Scientist: The target is subunit F of an A-type ATP synthase from an unclassified Candidatus Bathyarchaeota. The site is a largely hydrophobic surface of strands flanked by helices and loops, and our design is an 86-residue minibinder.

Target sequence: MEIALVAEKDTVTCFKLAGLKRVYSVKNAGEAEKLVNELLKESNLGVILIAERFIDQIHGMMDKIAERKYPLIIPIPGMLAPAAVKTDFIVELIRRKTGVEVKL

Starting binder: SSSGSPAARLARGAVRPFRALLRARRIIRREIRAMRARGSSEELIEVWRERVELLVELMERLAPLPGVREPAREAEEEEEEAEEEE

This is the structural model for those sequences.
Amino acid sequence: MEIALVAEKDTVTCFKLAGLKRVYSVKNAGEAEKLVNELLKESNLGVILIAERFIDQIHGMMDKIAERKYPLIIPIPGMLAPAAVKTDFIVELIRRKTGVEVKL
Amino acid sequence: SSSGSPAARLARGAVRPFRALLRARRIIRREIRAMRARGSSEELIEVWRERVELLVELMERLAPLPGVREPAREAEEEEEEAEEEE
Repeated sequence: MEIALVAEKDTVTCFKLAGLKRVYSVKNAGEAEKLVNELLKESNLGVILIAERFIDQIHGMMDKIAERKYPLIIPIPGMLAPAAVKTDFIVELIRRKTGVEVKL
Repeated sequence: SSSGSPAARLARGAVRPFRALLRARRIIRREIRAMRARGSSEELIEVWRERVELLVELMERLAPLPGVREPAREAEEEEEEAEEEE
């Protein structure tokens, strides 16, 4: 099982320097959505980290993601932006994966 | 090297992503505990434990970065407590 990162250039560069192999630099939420759709076809990703600035674009995929055993999608803040962790998204995703009713 | 180097600036900015990983690990561990309490299958629990392991490995790669010393210390304390529960 592997972990992948989908984020803006600065975040990607940081994680790459730390040794993360599966890093993907995207310029906007549309690119992020397209890339996530492709990554969902892979069977070896346990976790996808996504820059929280793209999470609203991914939220429409919540049902599709929740039905899968893998991956879990975790939003992370940008390195230069104010911290705004989207814990609602991860809590919501966990609830859907465990069959608990999810409030949006 | 100087504190103004591109690599040094990137390293200092890693605290925010690192804290998000730490929070995610806490949330997933809480869910694992709830799964055990309600008698979920070991197969399902193992899937979620595998996610925690992935996060721990990444957090360990980030821990040497200068900006993450304090949250890395906090993460190590939580890991030790979790091992005692196991």

Colleague: The structures are computed, and each change's effect is inferred from those predictions rather than measured. Initially, two binder helices cover the site, with Leu21, Ala24, Ile28 and Leu55 against the target's Leu49, Leu72 and Ile74.

Scientist: If P17Q and L44D were the only differences from the start, would binding remain the same?

Colleague: No, it is predicted to increase. In the first helix, Gln17 keeps proline's contacts with target Phe15 and Met79 and adds hydrogen bonds to target Thr11 and the Pro77 backbone, which proline cannot donate. Asp44, in the second helix, only grazes target Lys69, so glutamine seems the likelier contributor. This mutant becomes the baseline.

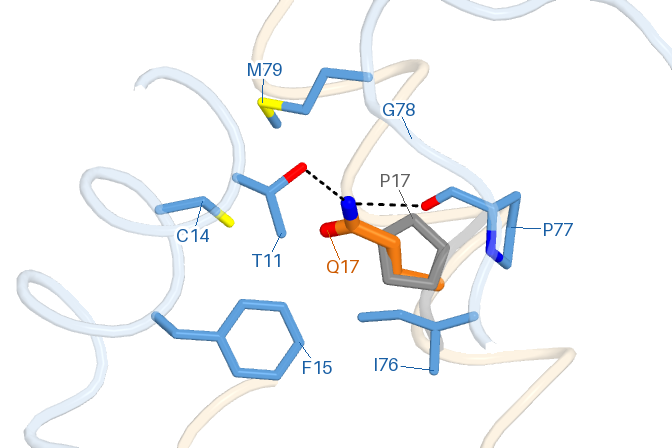
P17Q beside target Thr11, Phe15 and Pro77, with the old side chain gray, the new one orange and target residues blue. These views use one predicted model apiece and draw its polar contacts as dashes; a bond that most other predictions lack is treated as absent in the text.

Scientist: Does combining Q17E, E31I and E43Y improve binding?

Colleague: No, predicted binding is far worse, and no reliable bound arrangement emerges. Glutamate cannot donate glutamine's hydrogen bond to the target backbone and would bring charge near target Phe15. That may matter, but the changes aren't separated.

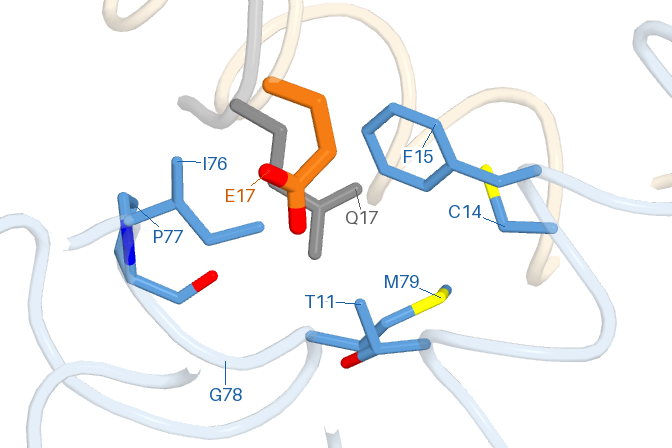
Q17E with target Thr11, Phe15 and Pro77.

Scientist: Is the set L21M, I28V and L65W neutral for binding?

Colleague: No, it's predicted to be very detrimental, leaving the binder's placement uncertain. In the baseline, Leu21 and Ile28 rest on target Leu49 and Leu72, while Leu65, in a loop, skims target Cys14. Reshaping that hydrophobic fit may spoil it, though there are no dependable new contacts to show how.

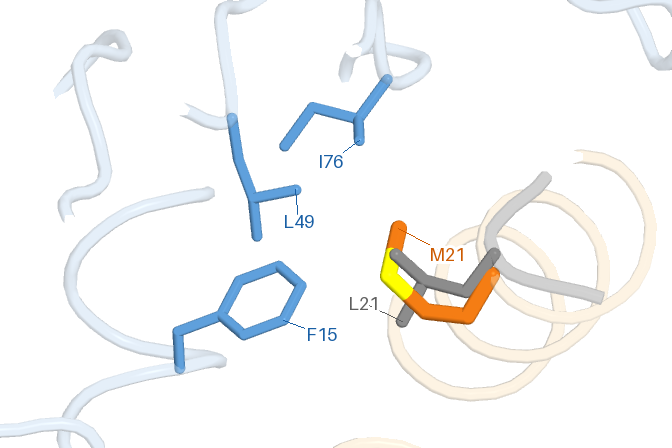
L21M with target Phe15, Leu49 and Ile76.

Scientist: Would E31F, A34R and W48Y strengthen the binder's grip?

Colleague: Yes, they strengthen modelled binding. Glu31 lies against target Ile94 and Thr98, whereas Phe31 spreads over target Val91, Ile94 and Val100 through Val102, a mostly nonpolar patch that plausibly suits a ring. Arg34 reaches target Val100 and hydrogen-bonds to the Glu101 backbone, where alanine makes no lasting contact. Tyr48 keeps target Ile94 and Thr98 but gives up Leu72 and Lys97. All three changes enter the baseline and share the credit.

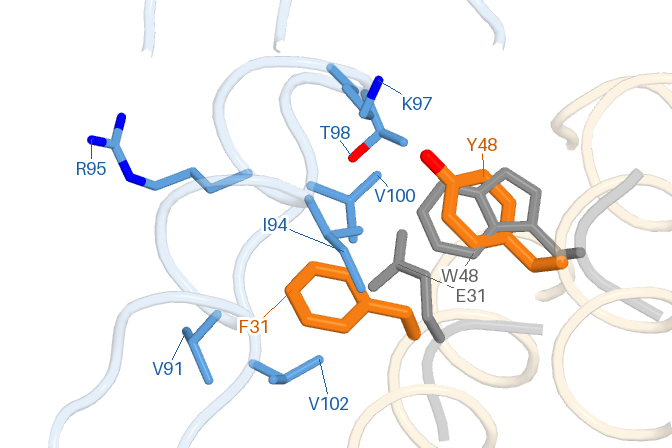
E31F and W48Y with target Val91, Ile94, Thr98, Val100 and Val102.

Scientist: If we add only L10F, V47I and R51M, does binding stay the same?

Colleague: No, it is expected to increase. Phe10 keeps leucine's contact with target Met79 and trades target Leu80 for Cys14 and Leu17. Ile47, like valine, meets target Lys69 and Tyr70. Met51 loses arginine's backbone hydrogen bonds but stays on target Val47, Tyr70 and Leu72, and removing a positive charge near target Lys97 may relieve repulsion. Binder Asp44 also gains a salt bridge to target Lys69. These changes are carried forward.

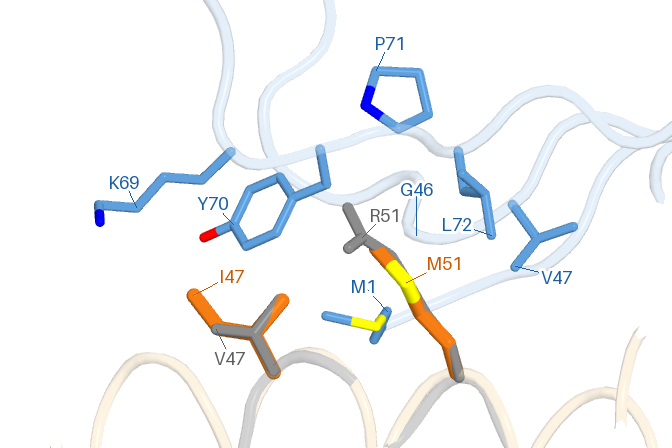
R51M and V47I with target Val47, Lys69, Tyr70 and Leu72.

Scientist: Do A37R, V56T and E86D improve binding?

Colleague: No, the prediction is roughly neutral. None of these positions holds a consistent contact with the target before or after, which probably explains the tolerance. The baseline stays.

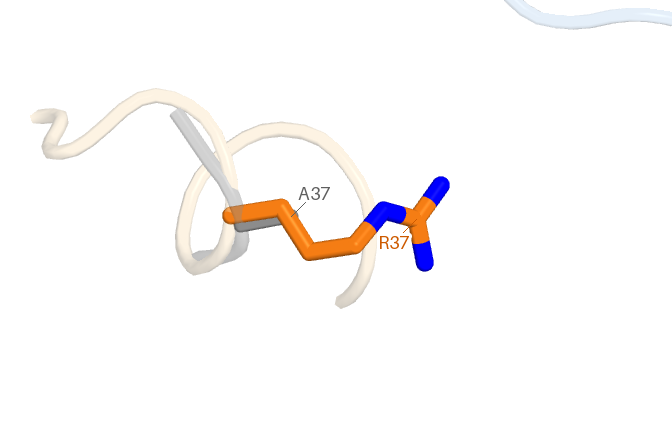
A37R, with no target residue near enough to draw.

Scientist: Is pairing F10L with F31K neutral?

Colleague: No, it's computed to be strongly detrimental. Leu10 retains only target Met79, and Lys31 leaves the patch that phenylalanine covers. Binder Arg30 and Arg34 also lose contacts with the target's tail. Earlier designs accommodate both Leu10 and a charged residue at 31, so this may reflect loosening both ends of the helix together.

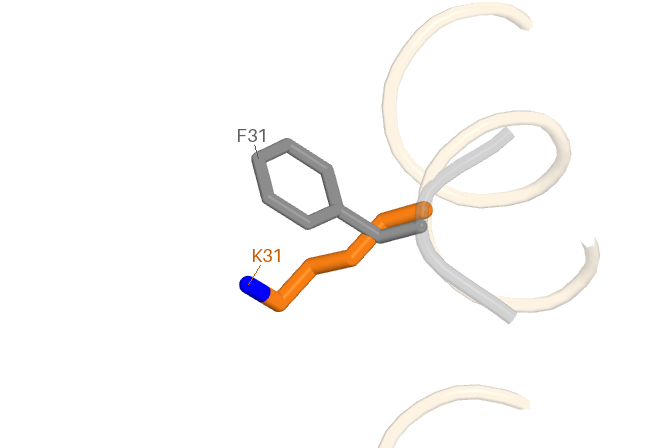
F31K, with the old binder overlaid on the new pose and no target residue near enough to draw.

Scientist: Would Q17F and A24I tighten the grip?

Colleague: No, they weaken the predicted grip. Phe17 touches target Thr11, Cys14, Phe15 and Met79, but its ring cannot replace glutamine's hydrogen bonds. Ile24 meets target Ile74 just as alanine does, with more bulk. Either lost polar bonding or crowding could be responsible.

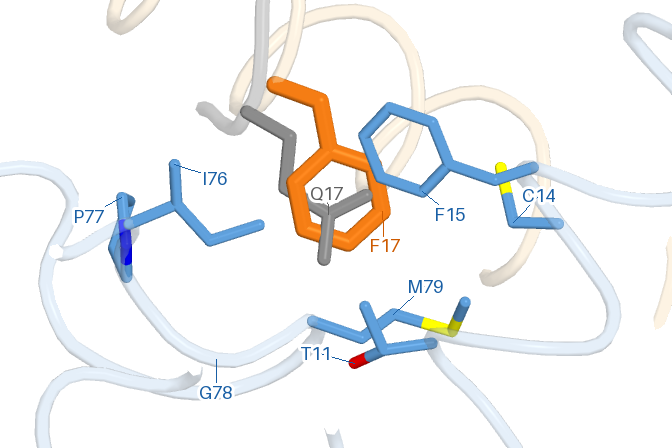
Q17F with target Thr11, Cys14, Phe15 and Met79.

Scientist: If Y48F, E50D and L65Y were the only differences from the baseline, would binding hold steady?

Colleague: No, it is predicted to fall sharply. Without its hydroxyl, binder residue 48 sits against target Tyr70 instead of Ile94 and Thr98. The shorter Asp50 loses target Met1, and Tyr65 loses target Leu17. Binder Gln17 also drops its bond to target Thr11, so the damage is too dispersed to assign to one change.

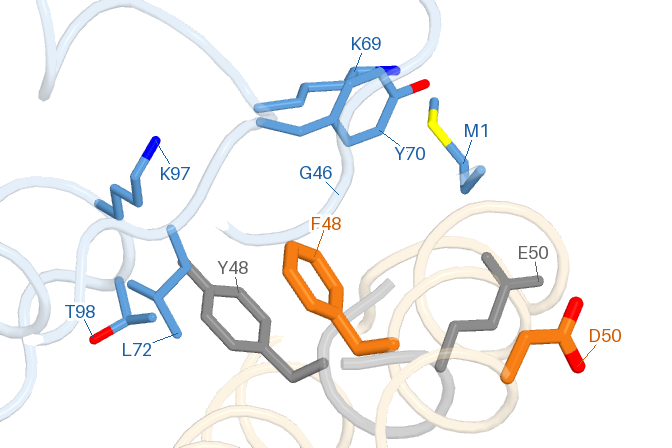
Y48F and E50D with target Met1, Tyr70 and Thr98.

Scientist: Does the mutant with A14W, R38S and L54K bind better?

Colleague: No, its computed binding is worse. Trp14 settles against target Cys14 while binder Phe10 loses that residue and target Leu17, suggesting competition for space. Ser38 lacks arginine's reach to target Val100 and the Gly99 backbone. Lys54 exchanges leucine's contacts with target Met1 and Glu2 for Ile3, a nonpolar neighbor for a charged side chain.

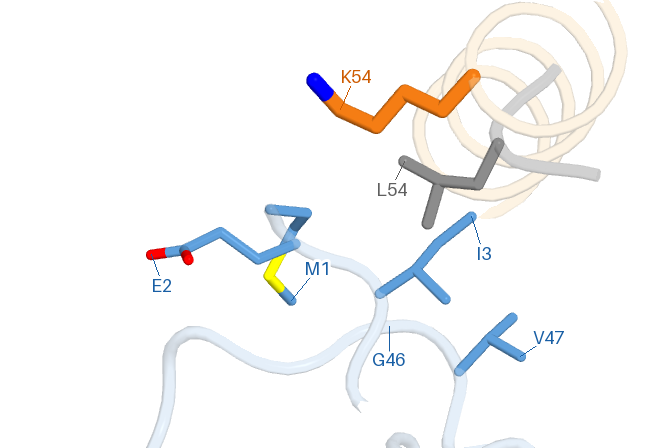
L54K with target Met1, Glu2 and Ile3.

Scientist: Are A20P and R34L neutral as far as binding goes?

Colleague: No, they're very detrimental in the prediction. Leu34 keeps target Val100 and adds Val102, while Pro20 keeps target Pro77 and adds Val85, so local contacts don't explain it. Proline may distort the first helix, which would fit binder Phe10 losing target Cys14 and Met79, and binder Gln17 losing its bond to target Thr11.

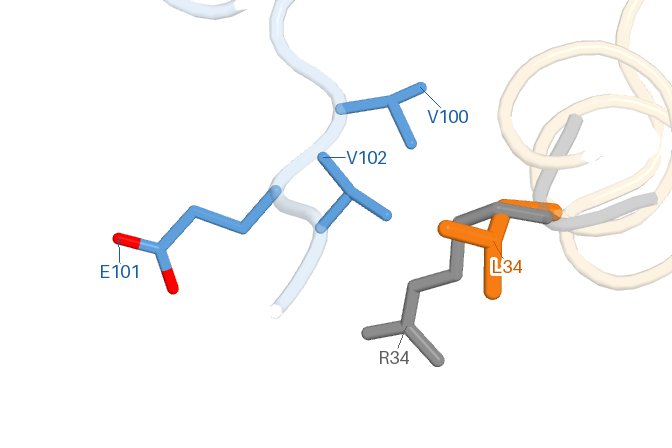
R34L with target Val100, Glu101 and Val102.

Scientist: Would F31R and R34A strengthen the hold on the target?

Colleague: No, predicted binding stays roughly where it is. Arg31 lies along target Ile94 and Thr98, covering less than phenylalanine, and Ala34 loses target Val100. Arginine's long aliphatic stem may partly substitute for the ring, though the contacts don't fully explain the tolerance. We keep Phe31 and Arg34, but neither appears indispensable.

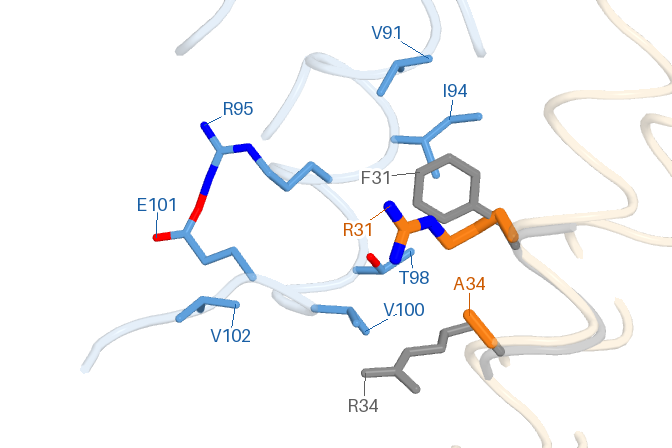
F31R and R34A with target Ile94, Thr98 and Val100.

Scientist: With only R30Y and L65W added, would binding remain the same?

Colleague: No, it is expected to decrease. Tyr30 preserves the hydrogen bond to the backbone of target Lys103 but loses arginine's packing against target Val102 and Leu104. Trp65 contacts target Ala18 instead of Leu17, which binder Phe10 also loses. Both rings may fit less well than the side chains they replace.

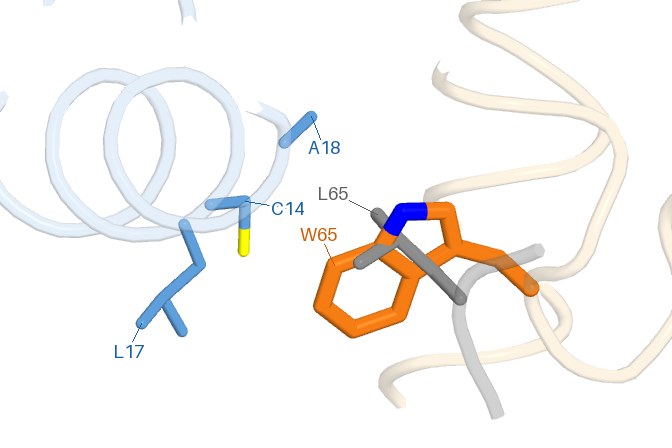
L65W with target Cys14, Leu17 and Ala18.

Scientist: Do I27N, L58F and L65F improve binding?

Colleague: No, they make modelled binding much worse. Ile27 nestles against target Ile90, Val91 and Leu104, a hydrophobic cluster that polar Asn27 hardly reaches. Phe58 keeps target Phe15 and adds Leu20, and Phe65 moves from target Leu17 to Ala18. Binder Arg61 and Leu62 lose target Ala18 and Phe15 respectively, perhaps crowded out by the rings.

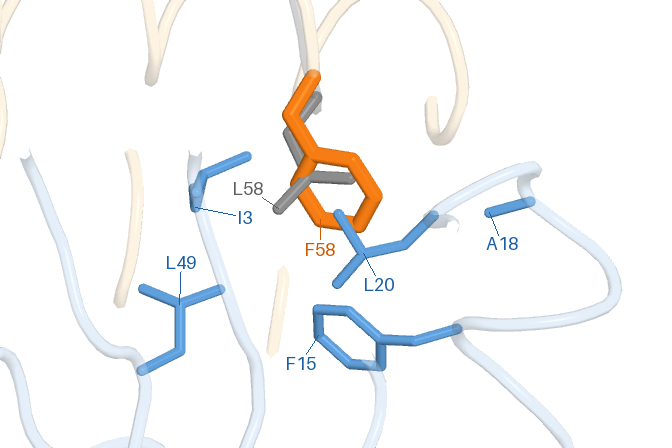
L58F with target Phe15, Ala18 and Leu20.

Scientist: Is the combination R16F, R23Y and F31W neutral?

Colleague: No, it's predicted to be highly detrimental, and the binder shifts position. Phe16 replaces arginine's hydrogen bonds to the backbone of target Gly78 and Met79 with nonpolar contacts. Tyr23 reaches target Ile74 and Val85, while Trp31 leaves target Val100 through Val102 for Leu72, Lys97 and Thr98. The new packing seemingly fails to offset the displaced contacts, including those of binder Phe10 and Gln17.

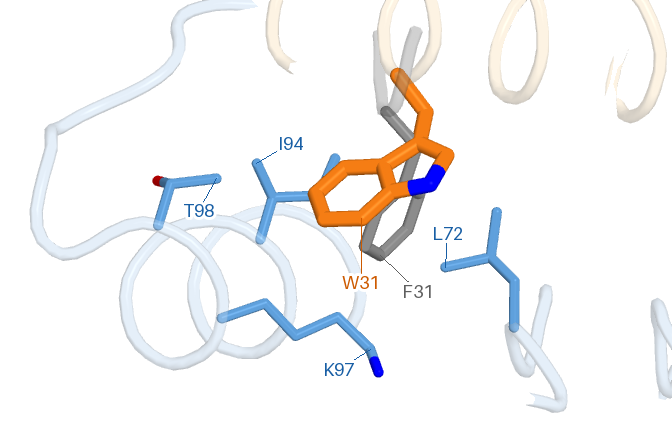
F31W with target Leu72, Ile94, Lys97 and Thr98, the old binder overlaid on the new pose.

Scientist: Would F10E, E50D and L55F give a firmer grip?

Colleague: No, the computed grip weakens greatly, with no trustworthy placement. Judging from the baseline, Glu10 would put charge against target Cys14, Leu17 and Met79, Asp50 might fall short of target Met1, and Phe55 might crowd target Ile74. Any of these could contribute.

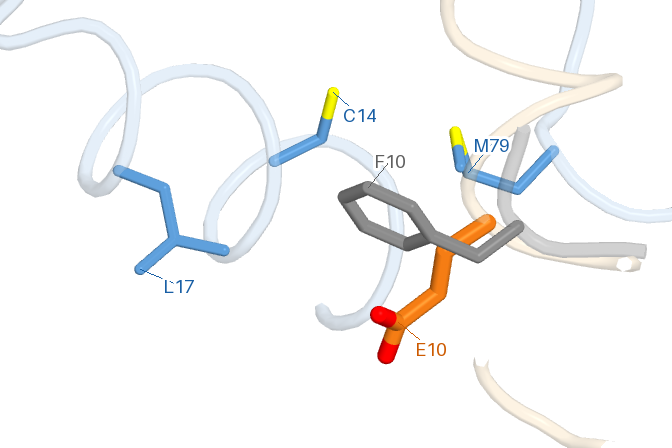
F10E with target Cys14, Leu17 and Met79, the mutant overlaid on the earlier design's pose.

Scientist: If I27M and I47L were the only changes, would binding remain the same?

Colleague: Yes, it is predicted to stay about the same. Met27 retains target Val91 and Leu104, while binder Ile28 takes over target Ile90. Leu47 keeps target Lys69 and Tyr70 and adds Met1. Both positions seem to accept similar hydrophobic side chains, and the baseline stands.

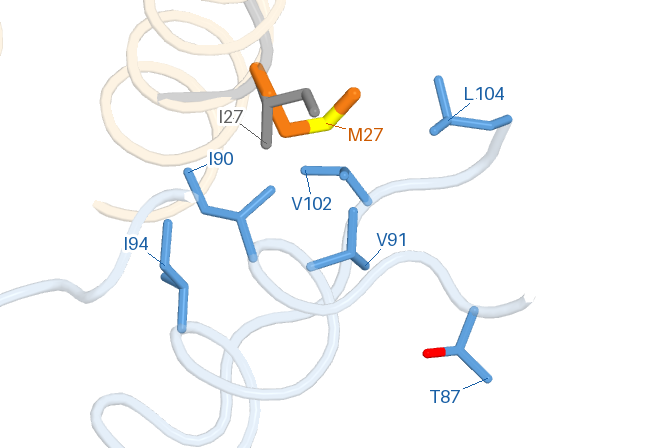
I27M with target Ile90, Val91 and Leu104.

Scientist: Does M35L with M51D improve binding?

Colleague: No, predicted binding is far worse, and the binder sits differently. Leu35 only brushes target Thr98, where methionine rests. Asp51 keeps target Val47 and meets Ile3 but loses Tyr70 and Leu72. Methionine and arginine both offer that surface a long nonpolar stretch, whereas a short, charged aspartate is probably costly to bury.

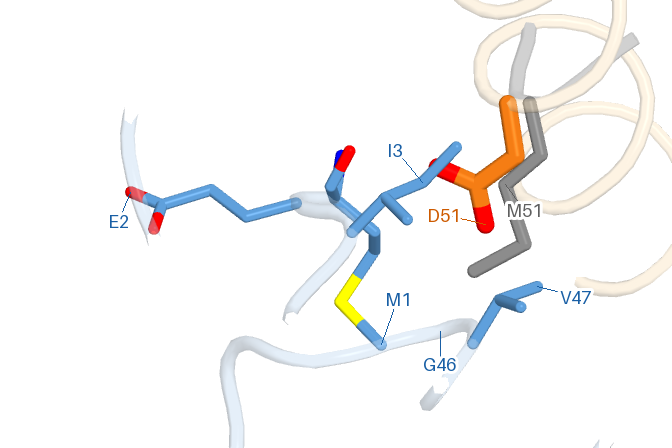
M51D with target Ile3, Gly46 and Val47, the old binder overlaid on the new pose.

Scientist: Which design comes out best overall?

Colleague: The baseline carrying L10F, P17Q, E31F, A34R, L44D, V47I, W48Y and R51M. It is predicted to bind far better than the start, with a confidently modelled interface.

Final binder: SSSGSPAARFARGAVRQFRALLRARRIIRRFIRRMRARGSSEEDIEIYREMVELLVELMERLAPLPGVREPAREAEEEEEEAEEEE

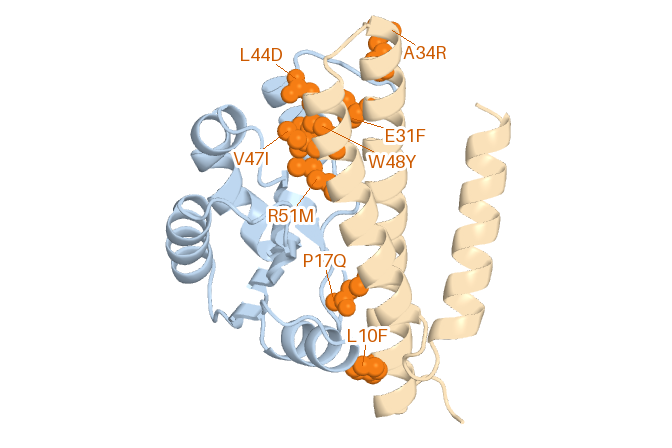
The final complex, with the target pale blue, the binder pale orange and side chains that differ from the start as orange spheres.

Scientist: What does this target want from a binder?

Colleague: The predictions favor a hydrophobic center, with binder Leu21, Ala24, Ile28, Met51 and Leu55 on the target's strands, and binder Leu58 and Leu62 on target Phe15. At one end, they favor a nonpolar ring at binder position 10 and hydrogen-bond donors, Arg16 and Gln17, facing the target's Pro77 to Met79 backbone.

At the other end, they favor hydrophobic side chains at binder positions 27 and 47, Tyr48 against target Ile94, Asp44 near target Lys69, and Arg30 along the target's tail. Binder Phe31 and Arg34 extend that coverage, although arginine and alanine there do about as well.

The predictions disfavor mutants that put short polar or acidic residues on nonpolar patches, add proline within the first helix, remove those donors, or force larger rings into already occupied space. Because the changes come in groups, each single-position preference remains an inference.